# A minibinder against a Mumia polyketide cyclase

The binder covered a largely nonpolar surface of a polyketide cyclase from Mumia, where the edges of several strands met loops and helices. Structure-based prediction, rather than measurement, supplied every structure and binding effect described here.

Target sequence, possibly one domain of the protein: MVAVSRTFTVDTPLPIVFAYLSDFTTTEQWDPGTVETTRLSGDGGVGTRYRNVSKFLGKSVELTYETTRLEPQAVFEVTGRNDSVTTQDHMVFAAVGEGTQVSYTADFAFHGVVGKIPDAVLRIPLERLAEKTVRTMRGTLDAL

Starting binder: DDDDDDDDFEFRFNGDDGDRERILEALIDLLQYLIFMAMAGKLSPEEQEVVIRAAQEVLEYLNN

Here is the predicted structure of the unmutated complex.
């Protein structure tokens, strides 16, 4: 299992940032490669499930996500899975002045041959993905 | 009076960094692509061999 983390700030107020990001369907706007995120069940609280489809170079990956933690204006956490990978996306929110600090940790547990790769090697492409994701996420949040 | 030092102590990591950087970048790009293909369930047996070899090359770079 390998994890990547980023902490950043935006000028958008905490209630707005939390309401936006805790609706996981918004990954269609801020998560690079996501083409579809649809709620399958639940009311947005713990146990809410989503279907996420991502594309890269004409190939598709589908994951099912479930909300595993939701603490209003403080924590949002989802776990995603398919046959090849389990992910956890954990977000912590705090007010900073009139804006918001977001701490985002993504954990990956790969099955099969990729799971045999040492974490130090896997972290390199995942850190690059995290940089791209934060860049688009900040831009989206600042435009709210 | 004679200094036979140590050629490995000072120059081990001072190679030409332009070519190493480009090769490392290409290996990381290849790993990123193959990890995505693995998540899609679409690694062929040949691609499984390639992802392991690319990871070994990166690991050797990190360990010198």
């Amino acid at each position: 299992m390998v994890a990547v983390s980023r902490t950043f700030t935006v000028d958008t107020p905490l209630p707005i940032v939390f309401a936006y990001l805790s609706d996981f369907t918004t990954t269609e706007q801020w998560d690079p490669g996501t083409v579809e995120t649809t709620r399958l069940s639940g009311d947005g609280g713990v146990g809410t499930r989503y279907r996420n489809v991502s594309k890269f170079l004409g190939k598709s990956v589908e994951l099912t996500y479930e909300t595993t933690r939701l603490e209003p204006q403080a924590v949002f956490e989802v776990t995603g899975r398919n046959d090849s990978v389990t992910t956890q996306d954990h977000m912590v929110f705090a007010a900073v002045g009139e804006g918001t600090q977001v701490s985002y940790t993504a954990d990956f547990a790969f099955h099969g041959v990729v799971g045999k790769i040492p974490d130090a090697v896997l972290r390199i492409p995942l850190e690059r993905l995290a940089e791209k994701t934060v860049r688009t996420m900040r831009g989206t949040l600042d435009a709210l | 009076d004679d200094d036979d030092d140590d050629d490995d102590f000072e120059f081990r990591f001072n190679g030409d960094d332009g070519d190493r950087e480009r090769i490392l970048e290409a290996l990381i790009d290849l790993l990123q692509y193959l990890i995505f293909m693995a998540m899609a369930g679409k690694l062929s047996p040949e691609e499984q061999e390639v992802v392991i070899r690319a990871a070994q090359e990166v690991l050797e770079y990190l360990n010198n």

The 64-residue binder engaged this surface with two helices. Helix 1 ran from the target's Arg128 and Pro125 to the strands carrying Phe56, Val61, Val85 and Phe110. Helix 2 lay along the target's Val113, Ile117, Val121 and Ile124. Each variant altered the binder and was compared with the incumbent, the best design up to that point.

## Met39→Trp

With Met39→Trp, predicted binding was far weaker, and the change was dropped. In helix 1, methionine had rested against the target's Val61, Val85 and Phe110, with a backbone hydrogen bond to Asn82. The variant could not be placed reliably on the target. A broad, rigid indole may fit poorly where a flexible chain had settled.

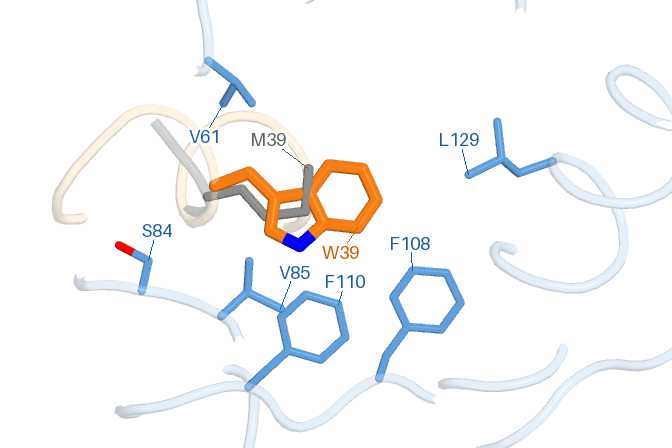
Met39→Trp near target Val61, Val85 and Phe110, with the old side chain gray, the new one orange and target residues blue. Each close-up shows one of several predicted models, with close polar atoms joined by dashes; the description keeps to bonds found in a majority of the models.

## Gln32→Asn

Gln32→Asn ranked lower and was not kept. Both amides touched the target's Pro125 from helix 1, and the binder's Val51 even gained contact with target Ile117. The contacts therefore left the decline unexplained.

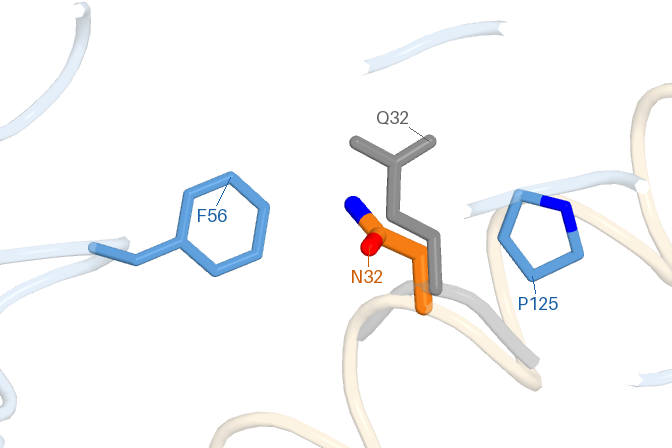
Gln32→Asn beside target Phe56 and Pro125.

## Val51→Leu

Predicted affinity rose with Val51→Leu, which became the incumbent. From helix 2, valine had reached only the target's Val113, whereas leucine also met Val114 and Ile117. The longer side chain probably buried more of this hydrophobic patch.

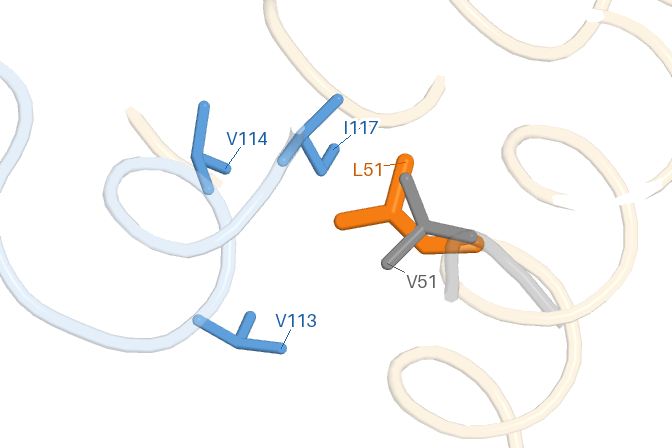
Val51→Leu with target Val113, Val114 and Ile117.

## Ala40→Tyr and Leu43→Met

Ala40→Tyr and Leu43→Met together ranked far lower and were discarded. At the end of helix 1, alanine had grazed the target's Ser60 and Val61, while tyrosine lay against Lys59 and Ser60. Loop position 43 only brushed target Val113 with either side chain. The ring may have crowded the strand, but the two effects could not be separated.

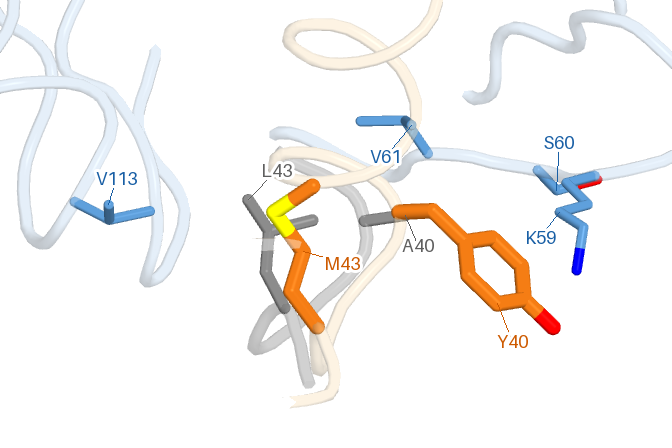
Ala40→Tyr and Leu43→Met with target Lys59, Ser60, Val61 and Val113.

## Met39→Glu

Met39→Glu was predicted to diminish binding sharply and was rejected. Methionine's fit against the target's Val61, Val85 and Phe110 gave way to an uncertain binding mode. Glutamate is similar in length, but shedding water from a carboxylate among nonpolar groups is costly, which plausibly explained the loss.

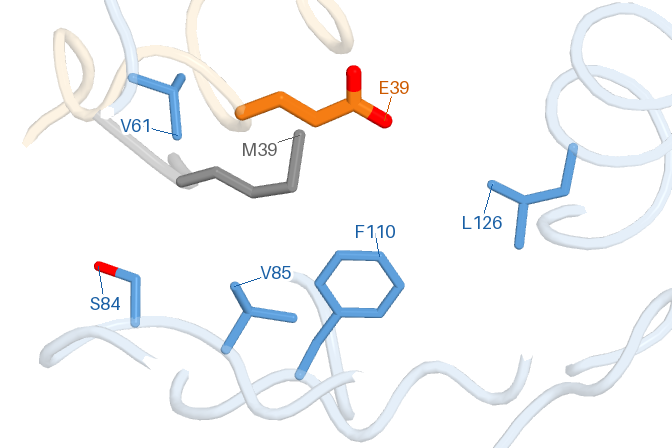
Met39→Glu, laid onto the earlier design's pose, near target Val61, Val85 and Phe110.

## Asp8→Gly

Asp8→Gly left the ranking about level, so the incumbent stayed. Neither residue made lasting contact with the target from this acidic N-terminal loop, consistent with its charge and flexibility mattering little.

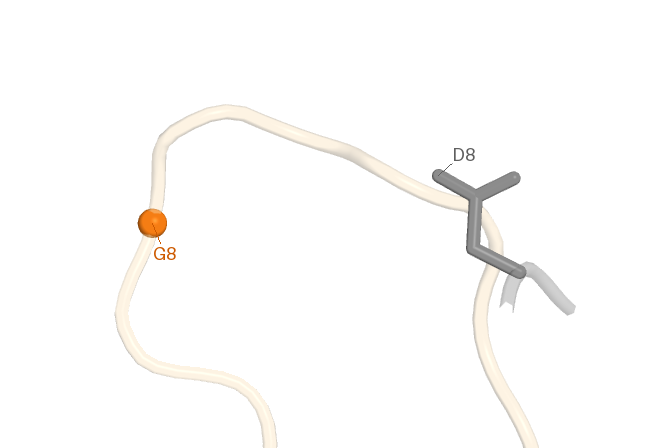
Asp8→Gly, with the old binder laid onto the new pose and no target residue close enough to draw.

## Phe36→Glu

Predicted affinity fell steeply with Phe36→Glu, which was set aside. The helix 1 phenylalanine had spread across the target's Ser54, Lys55, Phe56, Lys59 and Val61, and glutamate retained only Phe56. Despite the nearby lysines, this surface seemed to favor a broad nonpolar face over a negative charge.

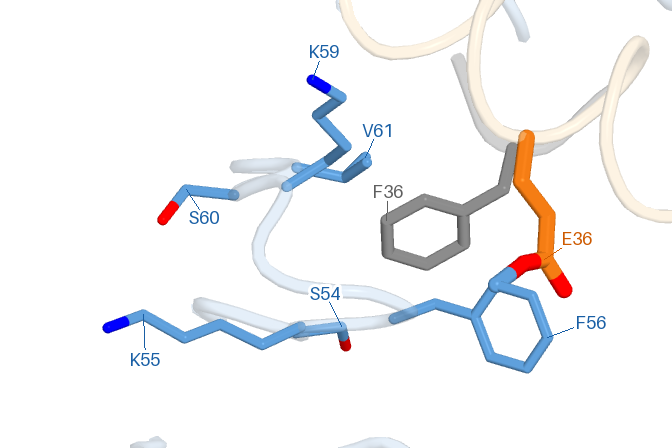
Phe36→Glu with target Ser54, Lys55, Phe56, Lys59, Ser60 and Val61.

## Ala38→Glu and Lys42→Glu

The variant combining Ala38→Glu and Lys42→Glu ranked higher and became the incumbent, with Leu51 retained. In helix 1, Glu38 kept alanine's backbone hydrogen bond to the target's Ser84. It added hydrogen bonds to the backbone of target Gly112, Val113 and Val114, and nestled against Gly112 and Val114. Backbone NH groups exposed at the start of a helix are good partners for a carboxylate, so Glu38 may have capped this target helix.

In the binder's loop, Lys42 had lacked a steady partner, whereas Glu42 formed a salt bridge with target Lys59. Either change, or both, could have produced the gain.

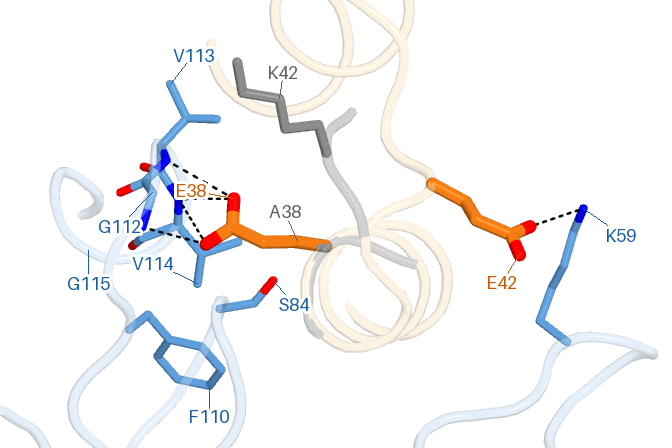
Ala38→Glu and Lys42→Glu with target Lys59, Ser84, Gly112, Val113 and Val114.

## Met39→Ser and Gly41→Asn

Predicted binding was much weaker with Met39→Ser and Gly41→Asn, and neither was kept. Methionine had occupied the target's hydrophobic patch at Val61, Val85 and Phe110, and the loop glycine had skimmed Ser84. No dependable arrangement emerged for the variant. Small, polar serine may have left the patch uncovered, though losing glycine's backbone freedom could also have hurt.

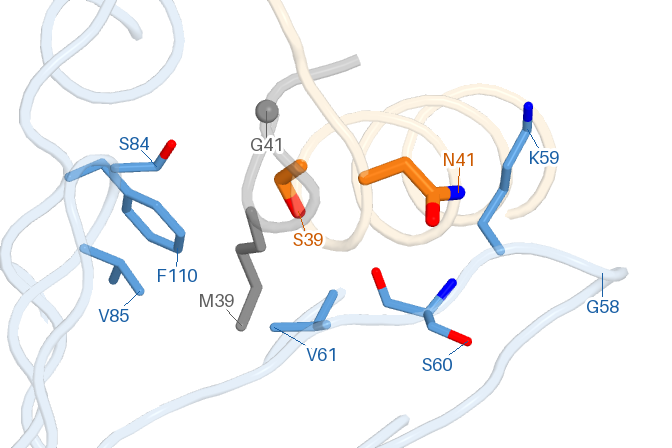
Met39→Ser and Gly41→Asn, laid onto the earlier design's pose, near target Val61, Ser84, Val85 and Phe110.

## Asp8→Gly and Gln32→Ala

Asp8→Gly with Gln32→Ala ranked about the same as the incumbent, which remained. Position 8 again had no stable partner, and Ala32 only grazed the target's Pro125, where glutamine had packed. Close contact there thus seemed dispensable. Asparagine's earlier penalty might have reflected its poorer helix propensity rather than its shorter reach.

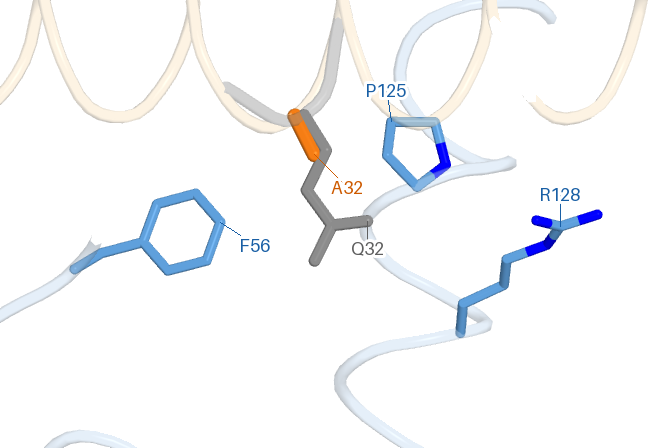
Gln32→Ala with target Phe56, Pro125 and Arg128.

## Glu42→Pro and Leu43→Met

Glu42→Pro and Leu43→Met were together predicted to diminish binding, so both were dropped. Proline lost the salt bridge to the target's Lys59, and methionine lost leucine's faint touch on Val113. The missing charge pair was a plausible cause, but a stiffened loop or the methionine could also have contributed.

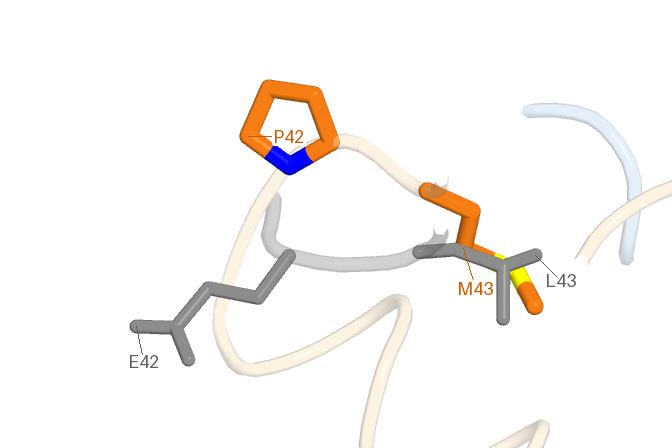
Glu42→Pro and Leu43→Met, with the old binder laid onto the new pose and no target residue close enough to draw.

## Val58→Ile

Predicted affinity held roughly steady with Val58→Ile, and the incumbent stood. Both branched side chains met the target's Val121 from helix 2, and the binder's Leu31 picked up contact with target Pro125. The extra carbon apparently fitted without adding much.

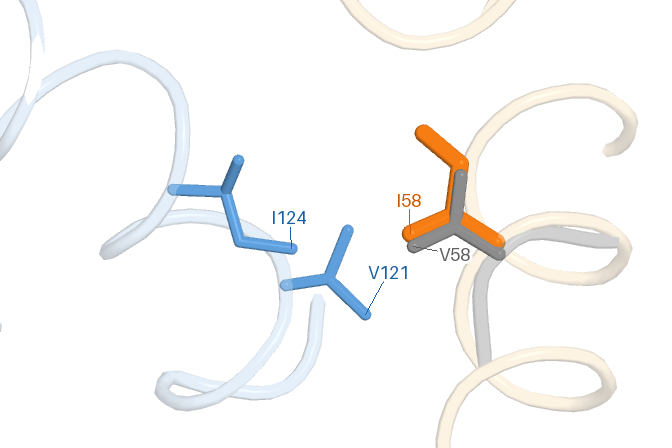
Val58→Ile beside target Val121 and Ile124.

## Ile28→Val and Leu59→Tyr

Ile28→Val plus Leu59→Tyr made little difference to the ranking and was not adopted. In helix 1, valine preserved isoleucine's contacts with the target's Ile124, Pro125 and Arg128. In helix 2, tyrosine leaned on target Val121 as leucine had. Both sites seemed tolerant, although opposing effects could have cancelled.

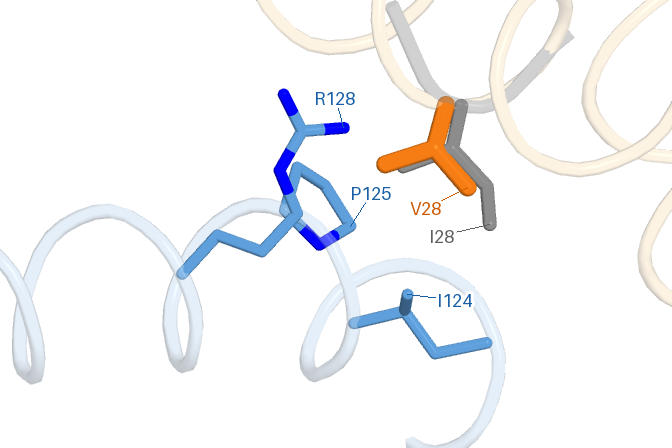
Ile28→Val with target Ile124, Pro125 and Arg128.

## Ile28→Val

On its own, Ile28→Val also ranked about level and was left out. The smaller side chain still reached the target's Ile124, Pro125 and Arg128. This suggested that Leu59→Tyr had been close to neutral too.

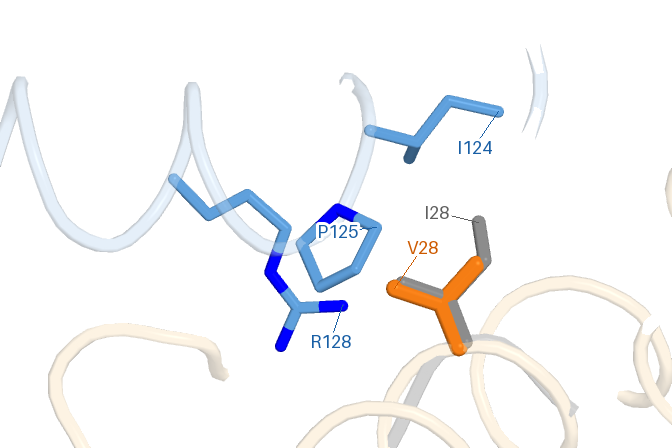
Ile28→Val against target Ile124, Pro125 and Arg128.

## Glu25→Asp and Met39→Phe

With Glu25→Asp and Met39→Phe, predicted affinity fell a long way, and the incumbent was retained. Asp25 in helix 1 still formed a salt bridge with the target's Arg128. Phe39 kept methionine's contacts with target Val61, Val85 and Phe110, and the backbone hydrogen bond to Asn82. These contacts did not explain the drop. Earlier results at position 39 pointed to an awkward fit of the rigid ring, but that change was not isolated.

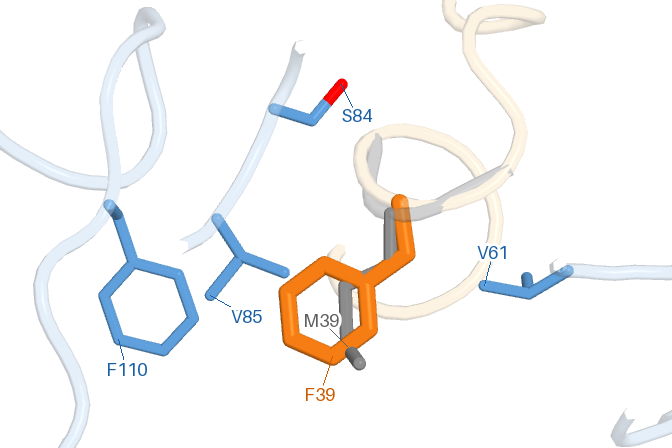
Met39→Phe with target Val61, Ser84, Val85 and Phe110.

## Phe36→Glu with Glu38 and Glu42 present

Phe36→Glu ranked far lower on this incumbent and was again rejected. Phenylalanine had covered the target's Ser54, Lys55, Phe56, Lys59, Ser60 and Val61, while the glutamate variant had no trustworthy placement. The polar contacts of the binder's Glu38 and Glu42 apparently could not compensate for the missing ring.

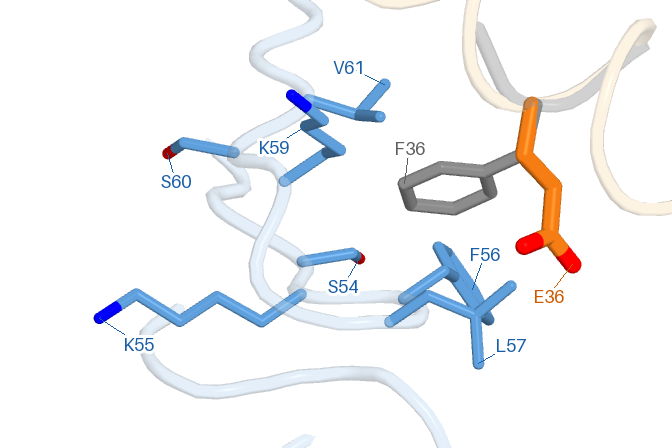
Phe36→Glu with target Ser54, Lys55, Phe56, Leu57, Lys59, Ser60 and Val61.

## Asp16→Leu and Ile28→Val

Predicted binding was essentially unchanged with Asp16→Leu and Ile28→Val, so neither was carried forward. Loop position 16 had no persistent target contact, whether charged or hydrophobic. Val28 once more matched isoleucine's packing on the target's Ile124, Pro125 and Arg128.

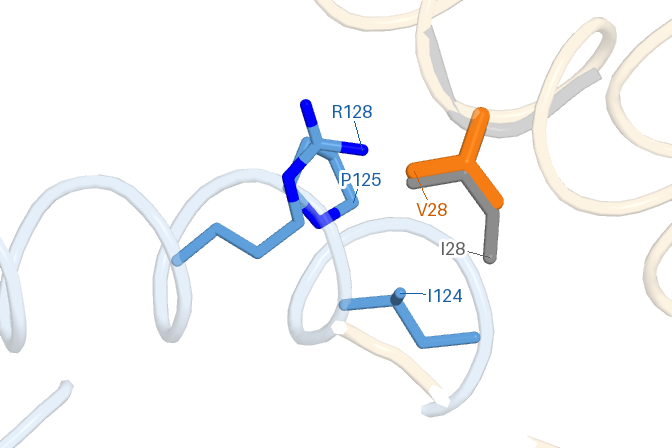
Ile28→Val near target Ile124, Pro125 and Arg128.

## Glu25→Trp

Glu25→Trp ranked alongside the incumbent without replacing it. Position 25 traded its salt bridge with the target's Arg128 for packing on Ile124. That arginine gained a hydrogen bond from the binder's Gln32 and lost contact with Ile28. The gains and losses may have balanced, and the salt bridge appeared replaceable.

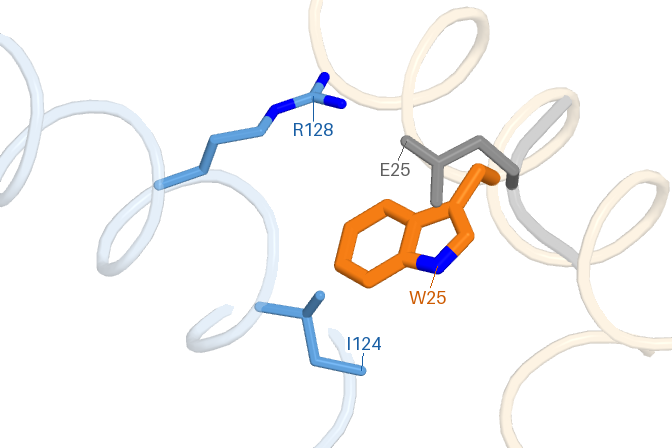
Glu25→Trp beside target Ile124 and Arg128.

## The final design

The best design carried Val51→Leu, Ala38→Glu and Lys42→Glu. It ranked far higher than the starting binder, and its interface was predicted with confidence.

Final binder: DDDDDDDDFEFRFNGDDGDRERILEALIDLLQYLIFMEMAGELSPEEQEVLIRAAQEVLEYLNN

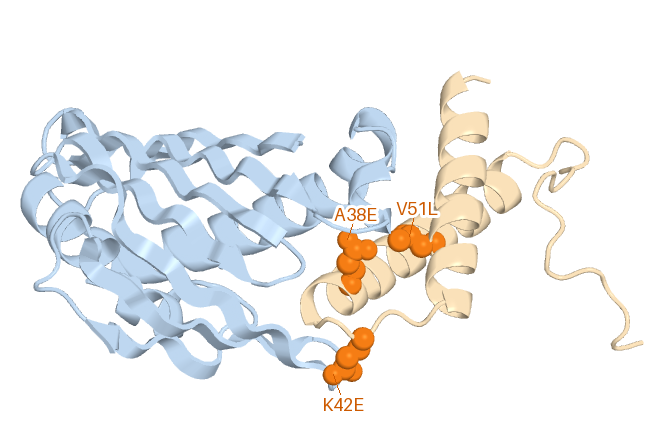
The final complex, with the target pale blue, the binder pale orange, and the side chains of Glu38, Glu42 and Leu51 as orange spheres.

## What the predictions favored

The binder's Phe36 and Met39 appeared to anchor the interface. The predictions favored the aromatic ring across the target strands around Phe56 and Lys59, and flexible, nonpolar methionine against target Val61, Val85 and Phe110. At binder position 51, they preferred leucine's reach to target Val114 and Ile117. As a pair, they favored glutamates at 38 and 42, facing the target's Gly112–Val114 backbone and Lys59 respectively.

Binder positions 28, 58 and 59 accepted similar or larger nonpolar groups along the target helix, with valine sufficing at 28. Position 25 accepted tryptophan, and loop positions 8 and 16 seemed to matter little. The binder's Asp29, Tyr33 and Ile35 also contacted the target but were never varied.

The predictions argued against glutamate at 36, asparagine at 32, and every tested replacement of Met39, although serine and phenylalanine appeared only alongside other changes. Tyr40, Asn41, Pro42 and Met43 in the binder likewise occurred only in lower-ranking pairs, so their individual costs remained unknown.